Biochemist: The target is a tellurite resistance protein from Brevundimonas, possibly one domain of it: METEETAAVALTSDETANVEPHDDADSAEPAVEEASEEVAAAATDMPADPGPLEGLRAAVIAGCEGLNQTCQGVDADFIRGQLQDLRMRVASVRPAELTPRTGLGGLFDSHKKRLTRFRHHVTDLAPSISTAAVKLRDAAAGLGRRNGALNEQHQGLLTAITELDEALMAFPERADAVRDGGLKHLPLTRMIQNVDARLAETAGQVAEAAMGWRDDLLKALGADGKKLTPLRRVNPDQGALNQACEALLSVIDRAEAGMTAAKARRDEVMARLDRTLAAARGDEAV

The starting minibinder is: MLTKKEIKKIIKDLLGLEEDEKNVKLNKTEKKLVIKAVIMKILKKLGKVSPDQKKFIKELVKMIMDLSEAEIYDVDELAEEIFEQFQ

Folding the sequences together gives this model.
């Protein structure tokens, strides 16, 4: 479990900080015109004190770096793996096995044996359903904690952008790639949070459905207490159990499809965050 | 004079939004920064940047901020609100 987070040397901001990374704004046709119009002002040799602006730019870049780092590590594949495991376990419960077979009516064991075996299987399976639900709820809680951390980092970045923007008022005609990159990070990070909130909600819903299914089956089989109900009093409704199994499998299938869509969306937004940060740093020289 | 379409493009470029991303969540401080940046870009394209415009910009930002307290914004509506302040 140790990830060496104290040894994780985040990209130090000093690799790009020695540079005026942009004389021109990237996207640039209007900004090039604006910059050339005001590059005549650069001929007046306004040696801005690079310390204050450089420090403010570094704070925005550090905020963006922190957001990108915190956004990483979400793995819809982990939740999807838990869903696949849960599906296999639910699919192993087959209430159709309770159906009477044609045969001698004196073979009392045929019905009683089927019910005994079915109840034992459900009872043996129940802890694994609880474990899967706990893992899904823990994943949802972890996503919630990350979104909370992202909220705090979001406020820190916003403060840094505000301070940089105020300092840039002395140069109102100059585009600044670092401020622009910071502004772009805000909605992109929120898109990640929205995806992760939906993942967390879905994981929680499946966990709740799985626990309800587990409890309903145990109750129907007289296995929800400390003592098993004698089998002669246990008369489960096979149709209802079948519907319950199919309903949970359907919930799981919809959740799994949602995880696939969420991963694709998340990968797209993360790529945009990475490109935005690289542009703000001036790292993409070609 | 800039069109609503041009103002919309400025907003989307500032926020890094794709063409199919029509809504954005902005808190009050974020909205103020975005509106200010859009107004500055409009004034630049109209050739009206001057030192005495800080008060004008501040008043425009305030007027647009007072139109809505919502946190989720349709980018088309935001562009229209800004466009109307320049008519």
């Amino acid at each position: 479990m140790e990830t060496e987070e104290t040894a994780a040397v985040a990209l130090t901001s000093d690799e790009t900080a020695n540079v005026e990374p942009h004389d021109d704004a990237d996207s640039a046709e209007p900004a090039v015109e604006e910059a050339s119009e005001e590059v005549a002002a650069a001929a007046t040799d306004m040696p801005a004190d690079p310390g204050p602006l450089e420090g403010l730019r570094a704070a925005v870049i550090a905020g963006c770096e922190g957001l990108n780092q915190t956004c990483q590590g979400v793995d819809a594949d982990f939740i999807r793996g838990q869903l696949q495991d849960l599906r296999m376990r639910v699919a192993s419960v087959r209430p159709a096995e309770l159906t009477p077979r044609t045969g001698l009516g004196g073979l009392f064991d045929s019905h009683k044996k089927r019910l005994t075996r079915f109840r034992h299987h459900v009872t043996d399976l129940a802890p694994s359903i609880s474990t899967a639900a706990v893992k899904l709820r823990d994943a949802a809680a972890g996503l919630g904690r990350r979104n909370g951390a992202l909220n705090e980092q979001h406020q820190g970045l916003l403060t840094a952008i505000t301070e940089l923007d105020e300092a840039l008022m002395a140069f109102p005609e100059r585009a600044d790639a670092v401020r622009d990159g910071g502004l772009k990070h805000l909605p992109l990070t929120r898109m990640i949070q929205n995806v992760d909130a939906r993942l967390a909600e879905t994981a929680g819903q499946v966990a709740e459905a799985a626990m309800g299914w587990r409890d309903d089956l145990l109750k129907a089989l007289g296995a929800d207490g400390k003592k098993l109900t004698p089998l002669r009093r246990v008369n489960p409704d096979q149709g209802a159990l079948n519907q319950a199994c199919e309903a949970l499998l359907s919930v799981i299938d919809r959740a799994e499809a949602g995880m696939t869509a969420a991963k694709a969306r998340r990968d797209e937004v993360m790529a945009r965050l990475d490109r935005t940060l690289a542009a703000a740093r001036g790292d993409e020289a070609v | 004079m800039l069109t609503k379409k041009e103002i919309k493009k400025i907003i989307k470029d500032l926020l890094g939004l794709e063409e199919d991303e029509k809504n954005v969540k902005l808190n009050k401080t974020e909205k103020k920064l975005v509106i200010k940046a859009v107004i500055m870009k409009i004034l630049k394209k109209l050739g009206k940047v001057s030192p005495d415009q800080k008060k004008f910009i501040k008043e425009l930002v305030k007027m647009i901020m007072d139109l809505s307290e919502a946190e989720i914004y349709d980018v088309d509506e935001l562009a229209e609100e800004i466009f109307e302040q320049f008519q």

Structures and binding effects here are model predictions, so experiments could show something different.

The first step is L17N+E30Q. Binder L17 grazes target M191 and R272. Binder E30, in helix 2, hydrogen-bonds to target H154, packs against H154, L158 and L186, and forms a salt bridge with R190. Is binding better or worse?

Structural biologist: Far worse, as predicted, with no reliable binding pose. Glutamine lacks the charge to pair with R190, a plausible cause, though L17N may contribute.

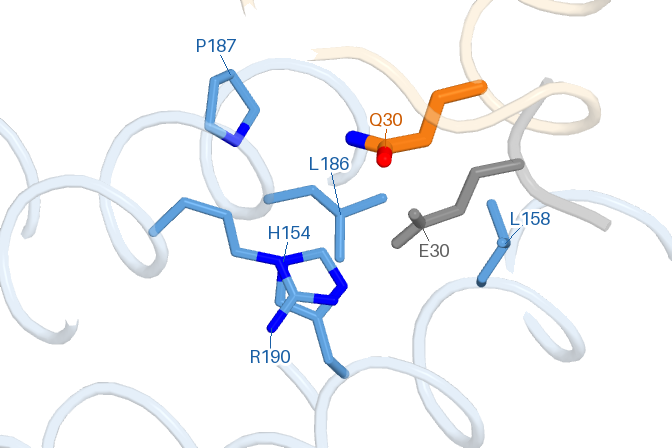
E30Q near target H154, L158, L186 and R190, with the old side chain gray, the new orange and target residues blue. Only one of the repeated predictions is pictured each time, with dashes for its possible hydrogen bonds; the text goes by what most predictions agree on, which may be fewer bonds.

Biochemist: Binder L14, in helix 1, brushes target D180, L183 and K184, while K44 skims target P172, E173 and R174. Is L14V+K44L likely to reinforce the interaction?

Structural biologist: Yes, likely reinforced, and this becomes the baseline. V14 still brushes L183 and K184, and L44 has no lasting contact. Such faint contacts don't explain the gain.

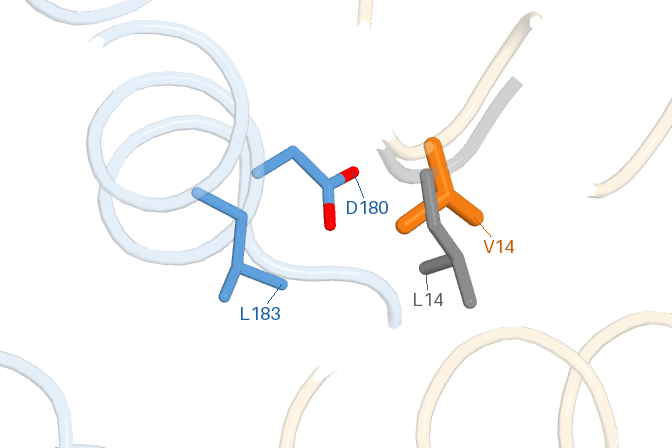
L14V beside target D180 and L183.

Biochemist: Binder loop residue L17 grazes target M191 and R272, while P51 has no regular partner. How does L17A+P51R rate for affinity?

Structural biologist: Strongly negative, most likely; no convincing pose emerges. Both L17 replacements fare badly, so leucine may support its loop, but losing proline's rigidity could also matter.

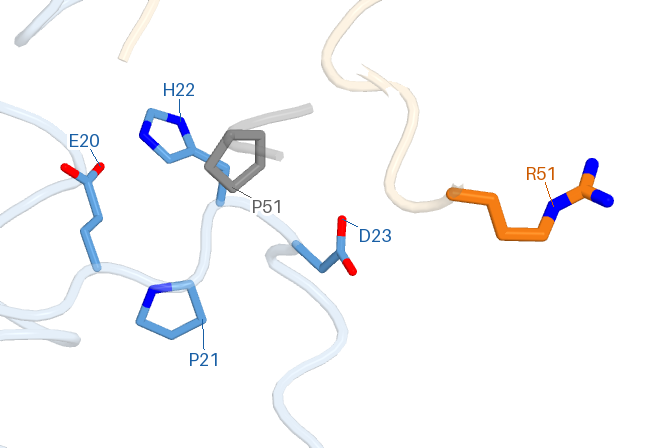
P51R overlaid on the baseline pose, near target E20, P21, H22 and D23.

Biochemist: Binder loop residue E21 forms salt bridges with target R265 and R272, and V24, on a strand, just reaches target P187. Is E21W+V24H a gain or a loss?

Structural biologist: A large predicted loss. Neither new residue holds a contact, and the binder shifts. Its M40 and I57 meet target L168 and M169, but its E18 loses R272. Removing an acid from between two arginines probably hurts.

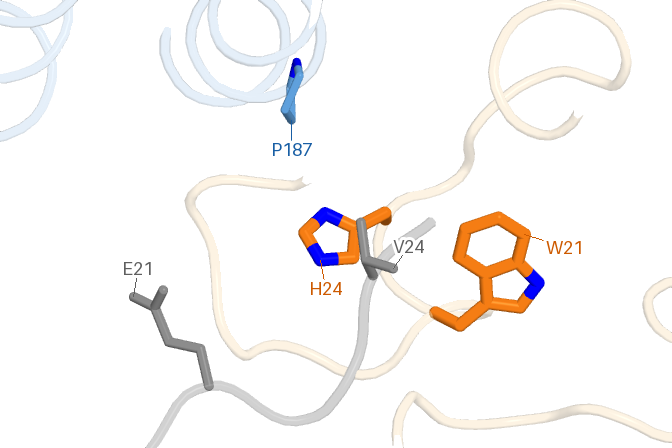
E21W+V24H near target P187, with the old binder overlaid on the new pose.

Biochemist: Binder G16 makes a backbone hydrogen bond to target R272, and V34, in helix 2, brushes target L183. Is G16W+V34M an improvement or a regression?

Structural biologist: A severe regression in the model. W16 loses the hydrogen bond. In the shifted pose, M34 packs against L183 and P187, and binder V24 against target P187, R190 and M191. However, the binder's E18 and E21 lose their salt bridges to R272 and R265, respectively. The extra packing apparently cannot make up for the polar contacts.

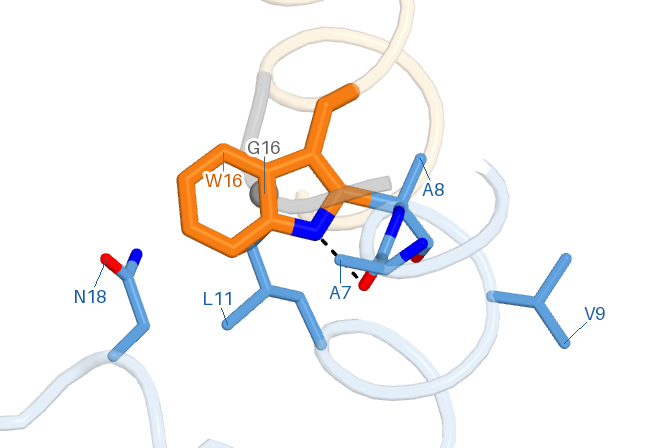
G16W near target A7, A8, V9, L11 and N18, with the old binder overlaid on the new pose.

Biochemist: G16A+P51S changes the same glycine facing target R272, plus the unpartnered proline. Does it improve, impair or maintain binding?

Structural biologist: It likely impairs it badly, leaving no credible pose. With small and large replacements both faring poorly, the loop may need a backbone shape peculiar to glycine. Still, both P51 variants fare badly too.

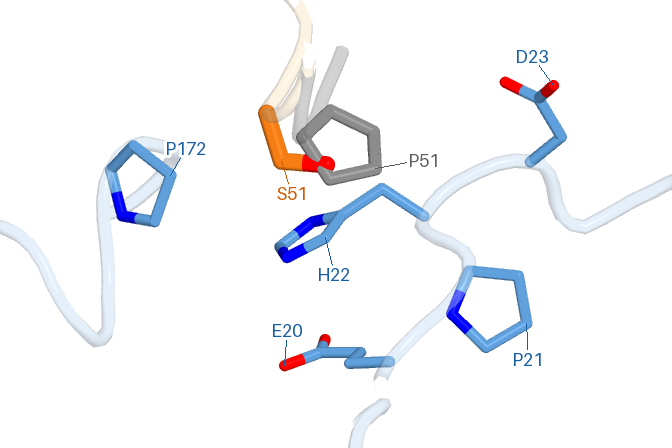
P51S overlaid on the baseline pose, near target E20 to D23 and P172.

Biochemist: Binder V24 grazes target P187, and L33, in helix 2, rests against target D165. Does V24I+L33Q bind better or worse than the baseline?

Structural biologist: Worse, by prediction. The pose moves, I24 keeps no contact, and Q33 meets target T162. Binder E18 loses its bridge to R272, and binder K36 leaves target M169. A polar amide may suit this spot poorly, with target I161 and L183 nearby.

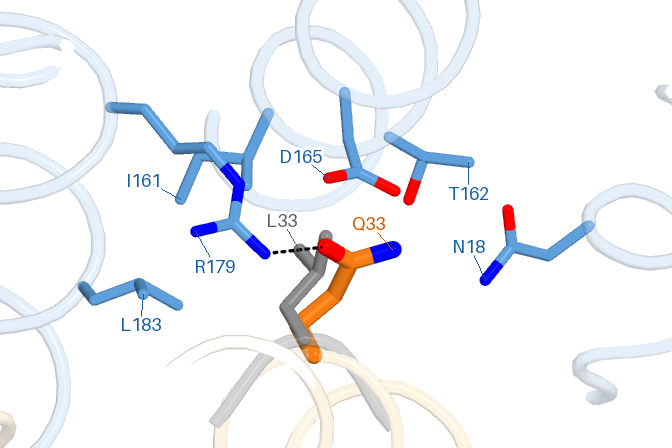
L33Q near target I161, T162, D165 and L183, with the old binder overlaid on the new pose.

Biochemist: Binder E21 pairs with target R265 and R272, and K41 lightly touches target D180. Is E21I+K41M likely to reinforce the interaction?

Structural biologist: No, likely undermined severely, with no dependable pose. Isoleucine, like tryptophan, cannot offset the arginines' charge. That suggests E21 is an anchor, though neither replacement comes alone.

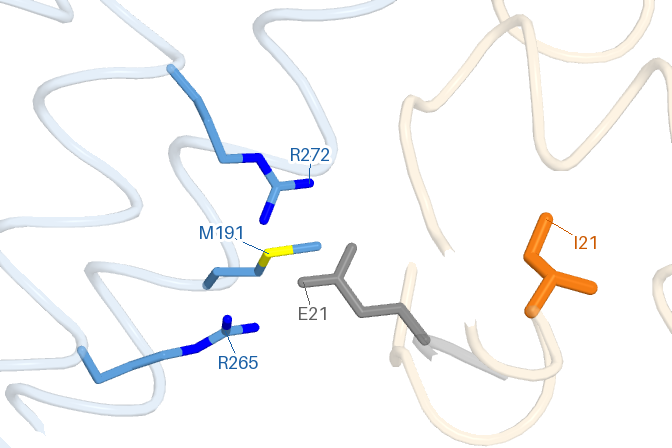
E21I overlaid on the baseline pose, near target M191, R265 and R272.

Biochemist: Binder E18 packs against target R272 and forms a salt bridge with it, while L33 lies on target D165. How does E18W+L33K rate for affinity?

Structural biologist: Very negative, most likely, and no pose is trustworthy. Lysine might pair with D165, but would bring charge into largely hydrophobic surroundings. A bulky W18 could also disturb its loop.

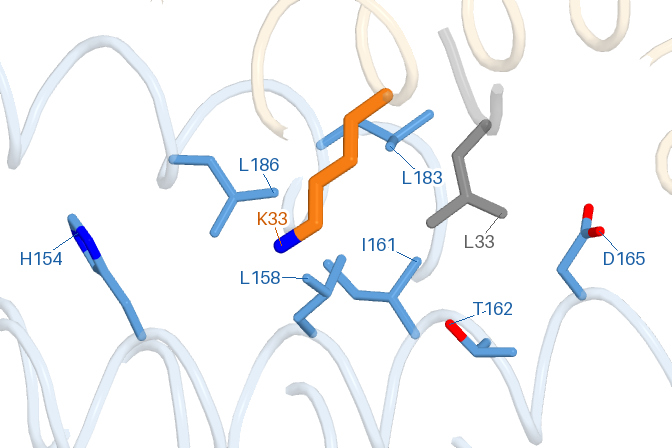
L33K overlaid on the baseline pose, near target L158, I161, D165 and L183.

Biochemist: In the baseline, binder K25 only skims target R190, and L33 contacts target D165. Is K25W+L33M a gain or a loss?

Structural biologist: Seemingly a loss, as modelled. W25 packs against R190, and M33 against target L158, I161, T162 and L183, but binder K36 loses its packing on target D165 and M169. Perhaps the new side chains unseat that part of helix 2.

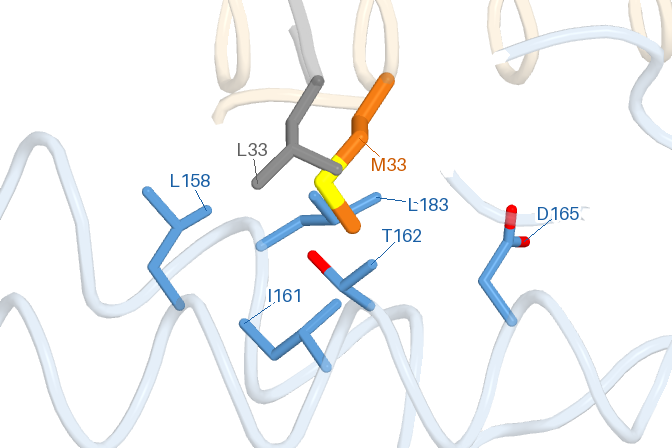
L33M among target L158, I161, T162, D165 and L183.

Biochemist: Binder E18 has its packing and salt bridge with target R272, while L44 has no lasting contact. Is E18T+L44K an improvement or a regression?

Structural biologist: A predicted improvement, and the new baseline. The pose shifts, T18 only grazes R272, and the restored K44 has no steady partner. The contacts offer no explanation, but the E18 bridge appears dispensable, as does the leucine at 44.

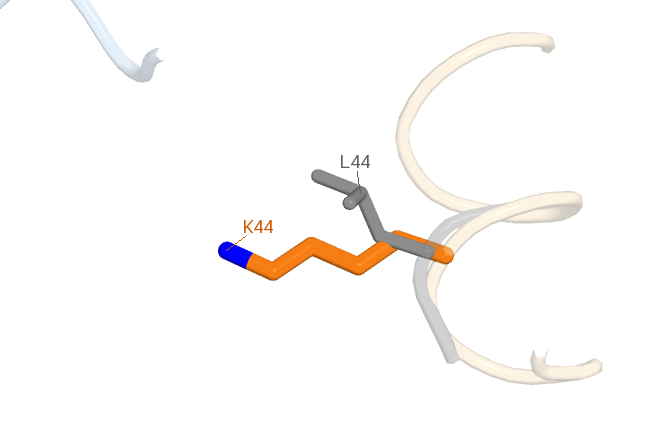
L44K, with no target residue close enough to draw.

Biochemist: Binder L15, in helix 1, sits against target P187. K36, in helix 2, packs against target D165 and M169 and forms a salt bridge with D165. Does L15W+K36Y improve, impair or maintain binding?

Structural biologist: It likely impairs it greatly. Both aromatics keep the packing, and binder K58 reaches M169 as the pose moves, but the salt bridge is gone. Losing that charge may be the cost, or W15 may be too bulky.

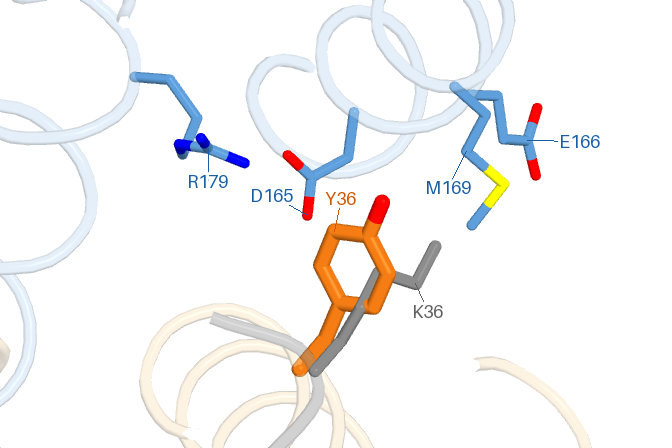
K36Y near target D165, E166, M169 and R179.

Biochemist: K36R+M40I changes that lysine facing target D165 and M169, plus binder M40, which packs against target P172. Is binding better or worse?

Structural biologist: Better, the model predicts, and the baseline takes both edits. In a shifted pose, R36 bridges target D165 and E166 while still lying against M169. I40 only brushes M169 and P172. Arginine's broad charged group plausibly suits the adjacent acids, although I40 may share the credit.

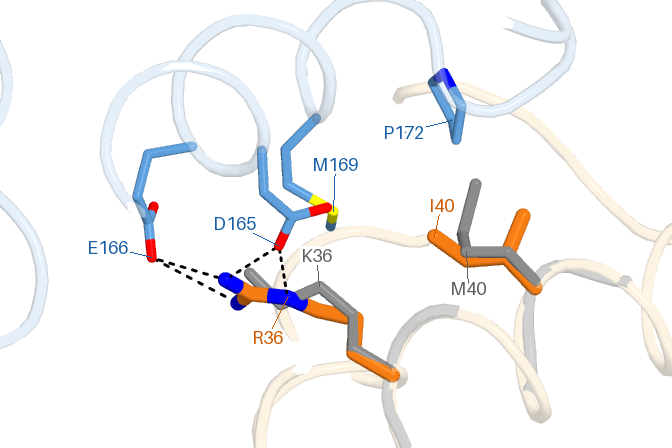
K36R+M40I near target D165, E166, M169 and P172, with the old binder overlaid on the new pose.

Biochemist: Binder V24 just reaches target P187, and K62, in helix 3, has no regular partner. Is V24W+K62H likely to reinforce the interaction?

Structural biologist: No, likely undermined. W24 packs against target P187, R190 and M191, binder L17 gains P187, and H62 stays unengaged. But the pose shifts, breaking binder E30's bridge to R190 and binder P51's contact with target P172. Those losses may outweigh the added packing.

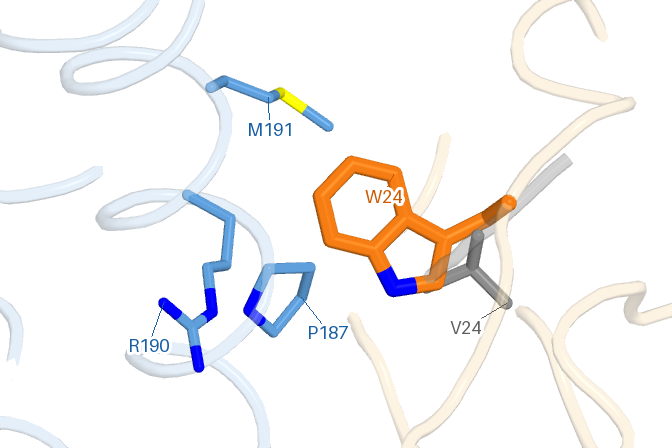
V24W beside target P187, R190 and M191.

Biochemist: Binder T29, in helix 2, lies against target L158, and M63, in helix 3, has no lasting contact. How does T29I+M63K rate for affinity?

Structural biologist: Null, most likely, so the baseline stays. I29 keeps L158 and K63 makes no steady contact, while binder V49 and P51 slip off target P172 as the pose moves. Either branched side chain seems able to cover L158.

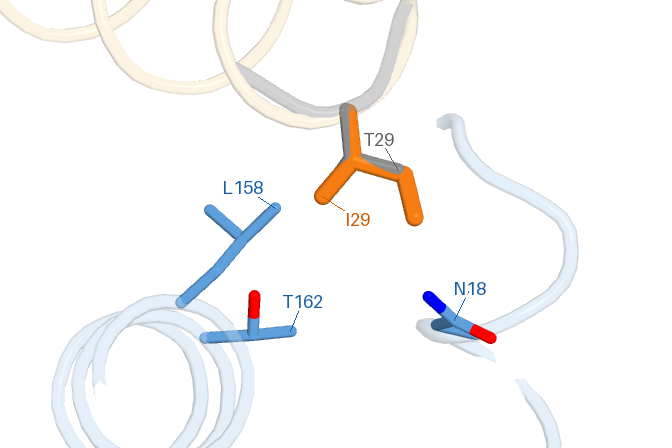
T29I near target N18, L158 and T162, with the old binder overlaid on the new pose.

Biochemist: Which design comes out best overall?

Structural biologist: The one carrying L14V+E18T+K36R+M40I, with K44 restored. It is predicted to bind far better than the start, with a confidently modelled interface. Its sequence is: MLTKKEIKKIIKDVLGLTEDEKNVKLNKTEKKLVIRAVIIKILKKLGKVSPDQKKFIKELVKMIMDLSEAEIYDVDELAEEIFEQFQ

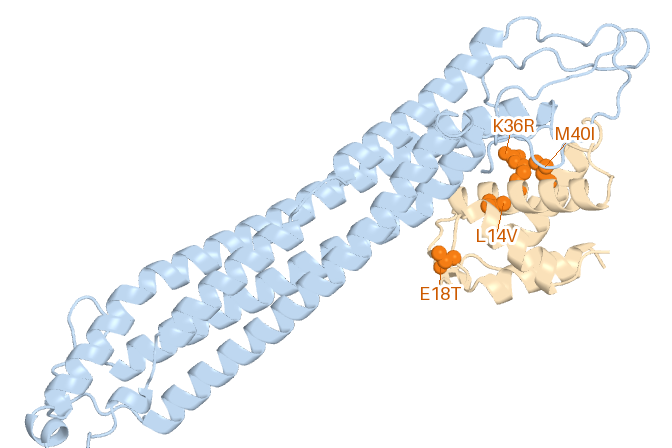
The final complex, with the target pale blue, the binder pale orange and side chains differing from the start as orange spheres.

Biochemist: What does this target want from a binder?

Structural biologist: The predictions favor complementary charges around a hydrophobic center, though paired edits leave individual contributions uncertain. They favor binder acids at 21, for target R265 and R272, and at 30, for target R190 and H154. Position 36 suits a positive charge, with arginine reaching both target D165 and E166. Binder G16 and K25 add backbone hydrogen bonds to R272 and R190, respectively.

For packing, they favor binder L33 against target I161, D165 and L183, L15 against P187, and threonine or isoleucine at 29 against L158. Binder V49 and P51 cover target P172, while K54 and I57 lie against M169.

They argue against neutralizing the charges at 21, 30 or 36, and against replacing binder G16, L17, V24, L33 or P51. Every variant introducing tryptophan is predicted to bind worse, even when it gains contacts.